Designing a minibinder against a PadR-family transcription regulator

How do you bind a surface where acids and bases sit side by side? This site, on a PadR N-terminal domain-containing transcription regulator from Actinomycetota, mixes glutamate and aspartate with arginine and lysine, and offers little hydrocarbon. A binder has to pay for stripping water from those groups, and a charge that attracts one may repel its neighbor.

The target sequence, possibly a single domain of the protein: MRLYEPSVLDQIVLAIIGEIPRHGFAVSKELETDPSLAAVIRIRRPLVYRSINSLLNAKFIRETKVEPGDQGSPRVIYATTATGKSTTAKWLNDTVDHPRDARIELLAKFVLRNRRAMNSKQLATRQRKLFKRQAANLQVAANSATDDVRLVSLWRVENINAMIRLLDAV

The starting minibinder, 73 residues long: SDDLYDRLRRKAREFARRQGISTDELLAHARRPRDPASRRLVRRLAAFLARQGLPFAIPGAARYHVARVLEQQ

Computed backbone of the complex, before any changes:
Amino acid sequence: MRLYEPSVLDQIVLAIIGEIPRHGFAVSKELETDPSLAAVIRIRRPLVYRSINSLLNAKFIRETKVEPGDQGSPRVIYATTATGKSTTAKWLNDTVDHPRDARIELLAKFVLRNRRAMNSKQLATRQRKLFKRQAANLQVAANSATDDVRLVSLWRVENINAMIRLLDAV
Amino acid sequence: SDDLYDRLRRKAREFARRQGISTDELLAHARRPRDPASRRLVRRLAAFLARQGLPFAIPGAARYHVARVLEQQ
Repeated sequence: MRLYEPSVLDQIVLAIIGEIPRHGFAVSKELETDPSLAAVIRIRRPLVYRSINSLLNAKFIRETKVEPGDQGSPRVIYATTATGKSTTAKWLNDTVDHPRDARIELLAKFVLRNRRAMNSKQLATRQRKLFKRQAANLQVAANSATDDVRLVSLWRVENINAMIRLLDAV
Repeated sequence: SDDLYDRLRRKAREFARRQGISTDELLAHARRPRDPASRRLVRRLAAFLARQGLPFAIPGAARYHVARVLEQQ
């Protein structure tokens, strides 16, 4: 049986709402206009609203009030629930397991932590230790691989080593 | 318009006036999150903003957003 598991987009949207309650258009505008968030990920407005609906259905956010909209339609203000707050706190603290997923997710965590004045050196240290162990395993696989398998293995080693170097600069 | 960042800019300027400091001084405090006096000022800022209808859940987020709007000069 599967439980709801927030996507990386869901986690980003949840974290933004967790900074201050706001309507869906304000979340979409934030992702579009904040230089740090826009550098990490570009998300079209319909996907932001889909994410909000998922978070509502899972009760990570709730409707707090309805305010007049600029062009007639009322706008719903969303806020995080206790479950939503704890989910964001855990997600911002957790390392990213898979190097292939880390480019967007890890960068998003660092940006969102900075927006909250959170120091990221401890997270970077834990993430680096995880990637160092994974790099050692990938290097062993690359050393024993031949032909096309070797090229793919070397690609993975280079990518994880690049991320380790990034983490040294945090 | 009644955009979040326009409201935030106006209220941050009002807060600075009430504290007897310039907006540049307020920005300098927002850029020093480890300084105890700056942290105390930011907590007061967050409380003021909450009373003005801008209830940041986290003082660090208030710090970030205020710095952002004041940097656009």

All structures and effects on binding here come from computational prediction, not from experiments. Each step makes substitutions in the incumbent, meaning the best binder so far. The starting design meets the target through its N-terminal end, the loop around positions 54 to 58, and helix 4.

We begin with P55→F/A61→L. Binder P55, in the loop, rests on target I20, and A61, in helix 4, lies against target E19. All told, the variant is predicted to bind the target far more weakly. No reliable bound arrangement emerges, so there are no new contacts to read. Losing the proline's rigidity or crowding position 61 could each be responsible.

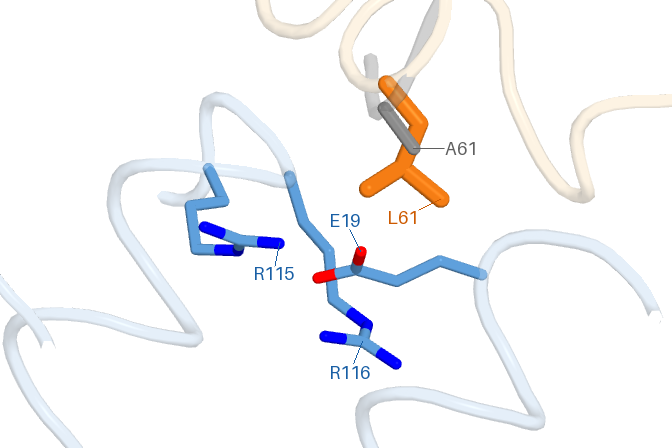
A61→L beside target E19, R115 and R116, with the old side chain in gray, the new one in orange and target residues in blue. Dashes in these pictures mark polar contacts in a single prediction; the text goes by what most predictions agree on, which may be fewer bonds.

Step 2 is A57→V/A61→L. Loop residue A57 makes a backbone-to-backbone hydrogen bond with target E19, the residue that binder A61 also touches. Due to these substitutions, the modelled interaction is severely undermined, and the binder's placement becomes uncertain. Leucine at 61 is common to both steps so far, which makes it a suspect, but a branched valine might also distort the loop backbone.

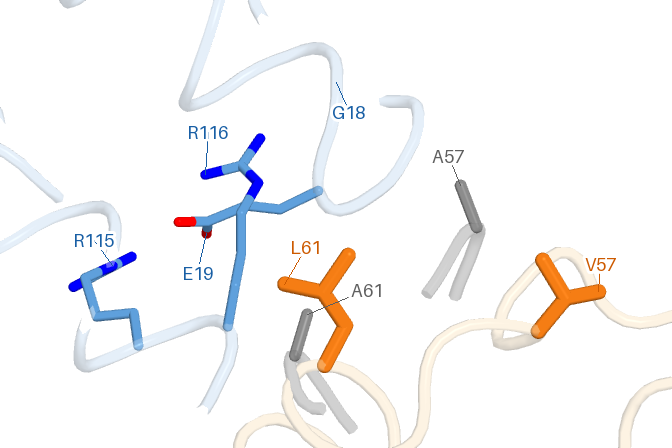
A57→V and A61→L with target G18, E19, R115 and R116.

Step 3 tries F56→M/A61→V. Binder F56 leans on target I20 from the loop, while A61 meets target E19. With the incumbent as the baseline, predicted affinity stays about level, and the starting design is retained. M56 still touches target I20, and V61 reaches target R116 as well as E19. Elsewhere, binder Y5 gains a hydrogen bond to target R22, A57 settles against target E19, P55 shifts from target I20 to P21, and R63 leaves target A117. Gains and losses may be cancelling.

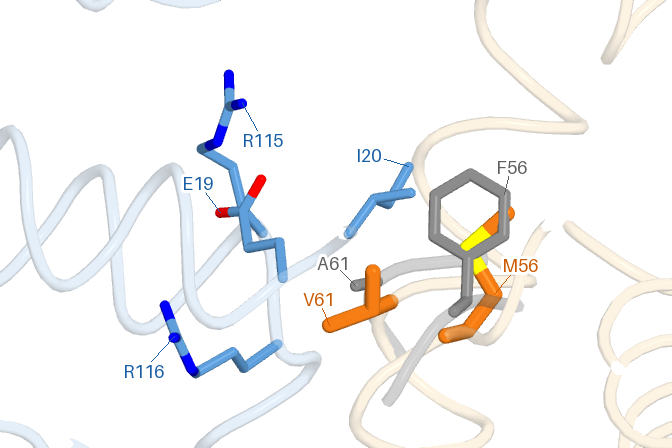
F56→M and A61→V with target E19, I20, R115 and R116.

Step 4 makes R63→Y/H65→E in helix 4. Binder R63 hydrogen-bonds to the backbone of target N114 and touches target A117, while H65 hydrogen-bonds to target E19. For this variant, computed binding deteriorates sharply, with no trustworthy complex to inspect. A carboxylate facing target E19 could be repelled, and tyrosine may not reproduce the arginine's backbone contact, but the effects cannot be separated.

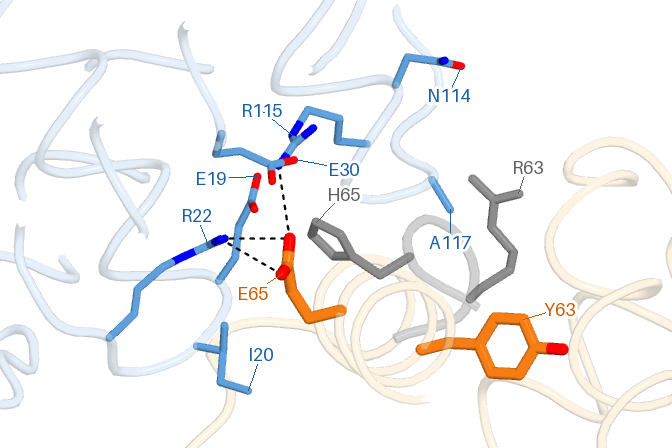
R63→Y and H65→E near target E19, R22, E30, N114, R115 and A117.

In step 5 the binder is altered by H65→Y alone, replacing the histidine that bonds to target E19. Its predicted grip on the target is thereby tightened, and this variant becomes the incumbent. Y65 hydrogen-bonds to target E19, R22 and R115 and lies against target E19 and E30. A neutral hydroxyl can both donate and accept hydrogen bonds, which probably suits this mixed cluster, and the longer side chain can carry it farther in. That apparently outweighs losing the salt bridge from binder D3 to target K29 and the packing of binder Y5 against target E30.

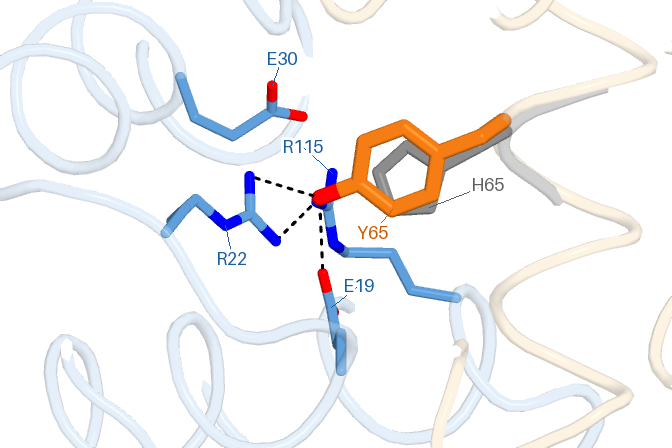
H65→Y among target E19, R22, E30 and R115.

Step 6 is L4→Y/R68→Q. Binder L4, in helix 1, now only grazes target I20 and R22. Binder R68, in helix 4, forms salt bridges with target E30 and D34, though it also sits near the positive target R115. All told, the variant is expected to bind much more weakly, and it finds no convincing position on the target. Glutamine cannot form those salt bridges, which is a plausible cause, although the bulkier residue at 4 may contribute.

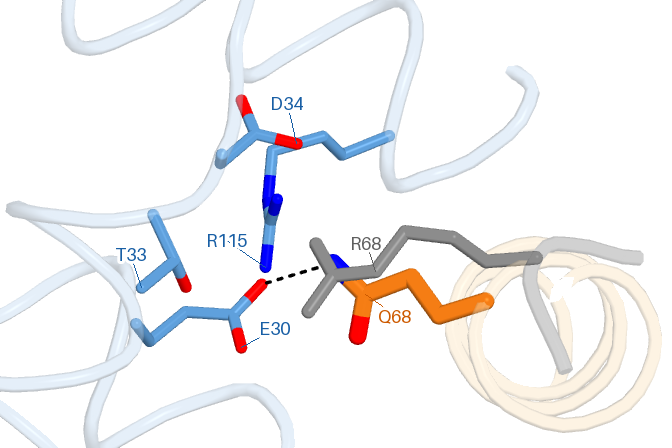
R68→Q with target E30, T33, D34 and R115.

Step 7, R63→K/R68→T, replaces the binder arginine that touches target N114 and A117 along with the one that pairs with target E30 and D34. Due to this pair, the predicted interaction is badly weakened, and no dependable geometry results. Removing R68 is again a candidate explanation, but lysine at 63 keeps only the charge of arginine, without its reach or hydrogen-bonding pattern.

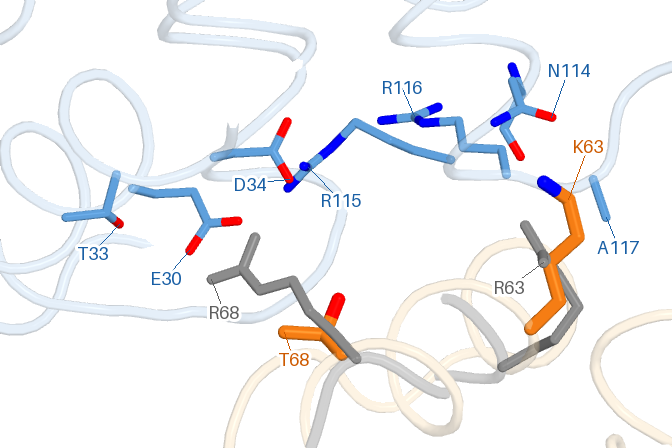
R63→K and R68→T, laid onto the earlier design's pose, near target E30, D34, N114, R115 and A117.

Step 8 makes Y65→E, at the binder tyrosine that sits among target E19, R22, E30 and R115. Relative to the incumbent, this greatly lowers computed affinity. E65 does form salt bridges with target R22 and R115, but it also brings negative charge close to target E19 and E30. Repulsion, the cost of dehydrating a carboxylate and the missing ring probably overwhelm the attraction. It pays to check a charged group's whole neighborhood.

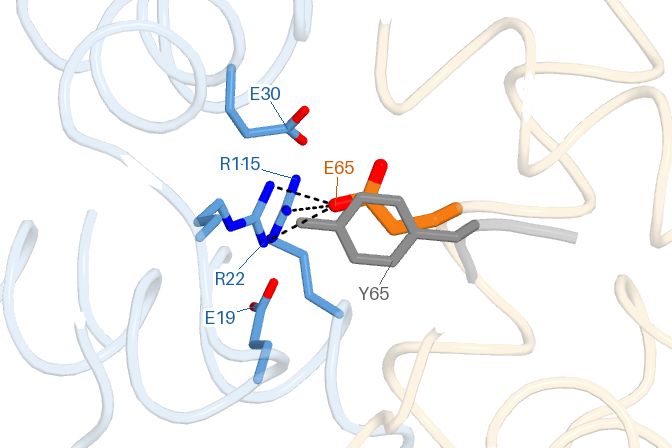
Y65→E among target E19, R22, E30 and R115.

Step 9 combines S1→Q/Y64→R. The binder's terminal S1 just brushes target D70, while Y64, in helix 4, hydrogen-bonds to target D34 and lies against both it and target R115. For this variant, binding is predicted to fall steeply, and the complex is poorly defined. Position 64 looks the likelier cause because it has much more contact to lose.

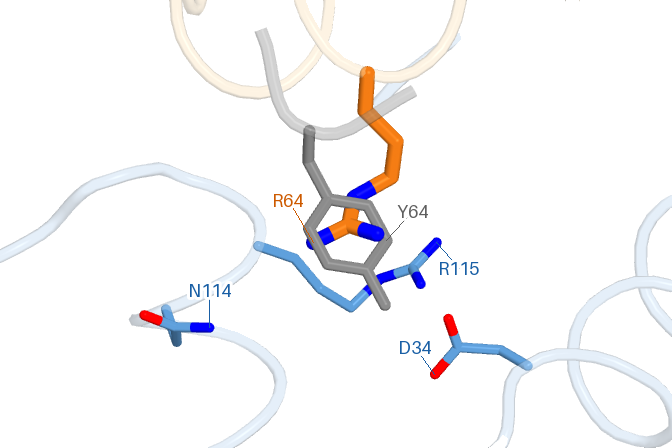
Y64→R with target D34, N114 and R115.

Step 10 alters the binder by Y64→F, removing only the hydroxyl that bonds to target D34. Its modelled grip is thereby loosened. F64 still rests on target R115 but loses both the hydrogen bond and the packing with target D34. The hydroxyl seems to tie the ring to that acid.

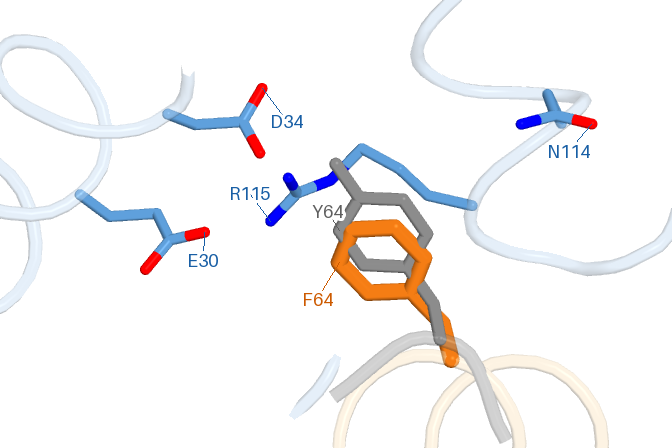
Y64→F with target E30, D34, N114 and R115.

Step 11 is G60→K, at a helix 4 glycine that makes only glancing contact with target R115, R116 and A117. All told, the variant binds far more weakly in the prediction and cannot be placed with any certainty. There may be no room for a long side chain, and its positive charge would approach the target's arginines. Even a position with little contact can be constrained.

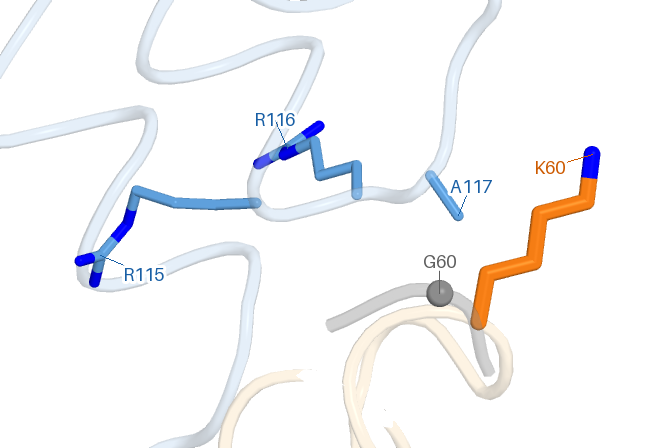
G60→K beside target R115, R116 and A117.

Step 12 tries L54→N, where the binder's loop leucine sits against target I20. Due to this substitution, the computed interaction is undermined. N54 hardly reaches target I20, and neighboring binder P55 loses its contact there too. A polar amide is probably a poor partner for isoleucine and may unsettle the loop.

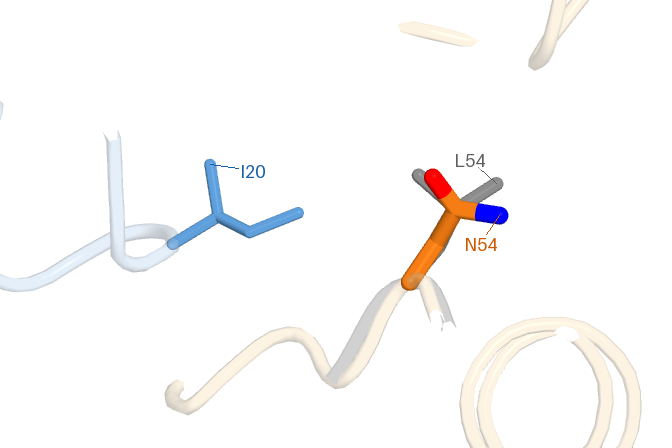
L54→N beside target I20.

Step 13 makes Y64→R by itself, replacing the ring that contacts target D34 and R115. Against the incumbent, predicted affinity drops a long way, leaving no credible bound structure. So this substitution is damaging even without S1→Q. Arginine could in principle pair with target D34, but it would probably also face repulsion from target R115, which neutral phenylalanine avoids.

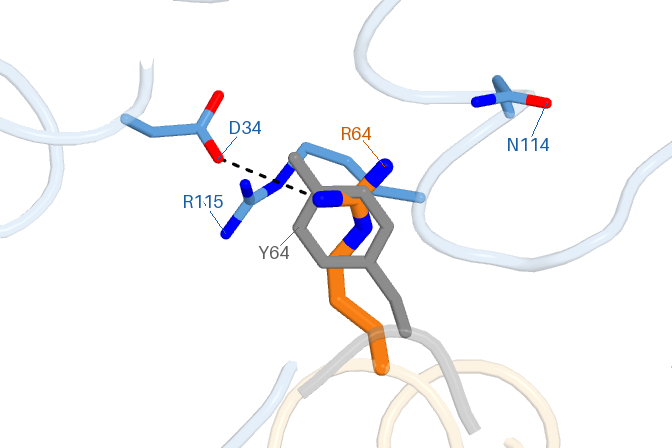
Y64→R near target D34, N114 and R115.

Step 14 is L4→G/Y65→H. Binder L4 lightly touches target I20 and R22, and Y65 bonds to target E19, R22 and R115. For this variant, binding is expected to deteriorate greatly. G4 makes no lasting contact, H65 keeps only the bond to target E19, and binder L54 comes away from target I20. Undoing the tyrosine network likely explains part of the loss, and glycine may also destabilize helix 1.

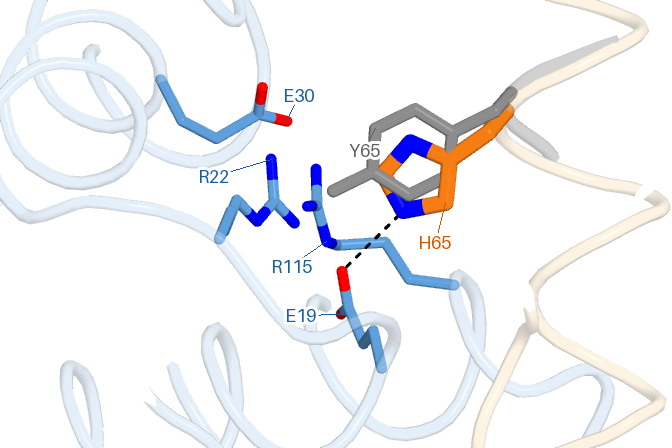
Y65→H among target E19, R22, E30 and R115.

In step 15 the binder is altered by A61→V, at the alanine lying against target E19. Its predicted hold tightens, and the variant becomes the incumbent, carrying Y65 with it. V61 touches target E19 and R116, and binder A57 gains packing against target E19, while binder R63 leaves target A117. Valine probably fills a small gap beside the carbon stems of those charged side chains, where leucine may be too long. The level result in step 3 could reflect a cost of F56→M or the absence of Y65.

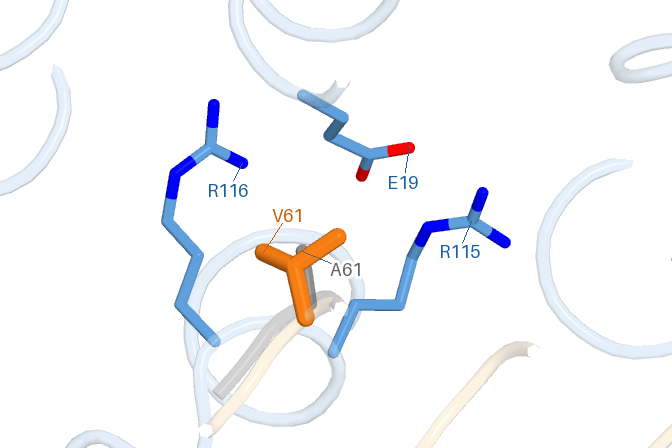
A61→V with target E19, R115 and R116.

Step 16 makes L54→I/A67→R. Binder L54 rests on target I20, while A67, in helix 4, has no consistent contact with the target. All told, the variant is predicted to bind more strongly, and both substitutions are kept. I54 only skims target I20, and R67 finds no regular partner. Binder L4 now nestles against target I20, while binder P33 loses contact with target A117. These contacts do not explain the gain, and neither substitution can be credited alone.

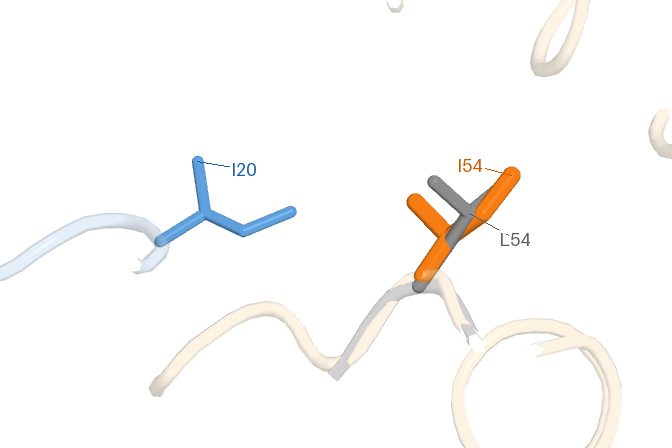
L54→I beside target I20.

The best design overall carries L54→I/A61→V/H65→Y/A67→R. It has a confidently modelled interface and is predicted to bind far better than the start.

Its sequence: SDDLYDRLRRKAREFARRQGISTDELLAHARRPRDPASRRLVRRLAAFLARQGIPFAIPGVARYYVRRVLEQQ

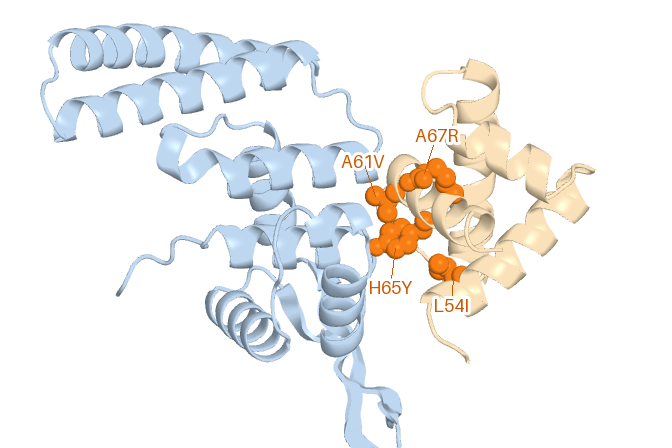
The whole final complex, with the target in pale blue, the binder in pale orange and the side chains that differ from the start as orange spheres.

The predictions favor a binder whose helix 4 meets the mixed charges with neutral, hydrogen-bonding rings. Tyrosine at 65 links target E19, R22 and R115, and tyrosine at 64 lies on target R115 while bonding to target D34 and, in the final complex, S36. Position 61 favors a compact hydrophobic residue, valine, against target E19 and R116. Arginine looks worth keeping at 68 for target E30 and D34, and at 63 for the backbone of target N114, though the evidence for both comes from paired substitutions.

Around that core, the favored design covers target I20 with nonpolar L4, P55 and F56, rests I58 on target R116, and holds target E19 through the backbone of A57. Binder D3 and Y5 add polar contacts to target K29 and E30, respectively. The predictions argue against lysine at 60, asparagine at 54, losing the hydroxyl at 64 and, less certainly, leucine at 61. They also strongly disfavor arginine at 64 and glutamate at 65, where a charge aimed at one target residue can land beside another that repels it.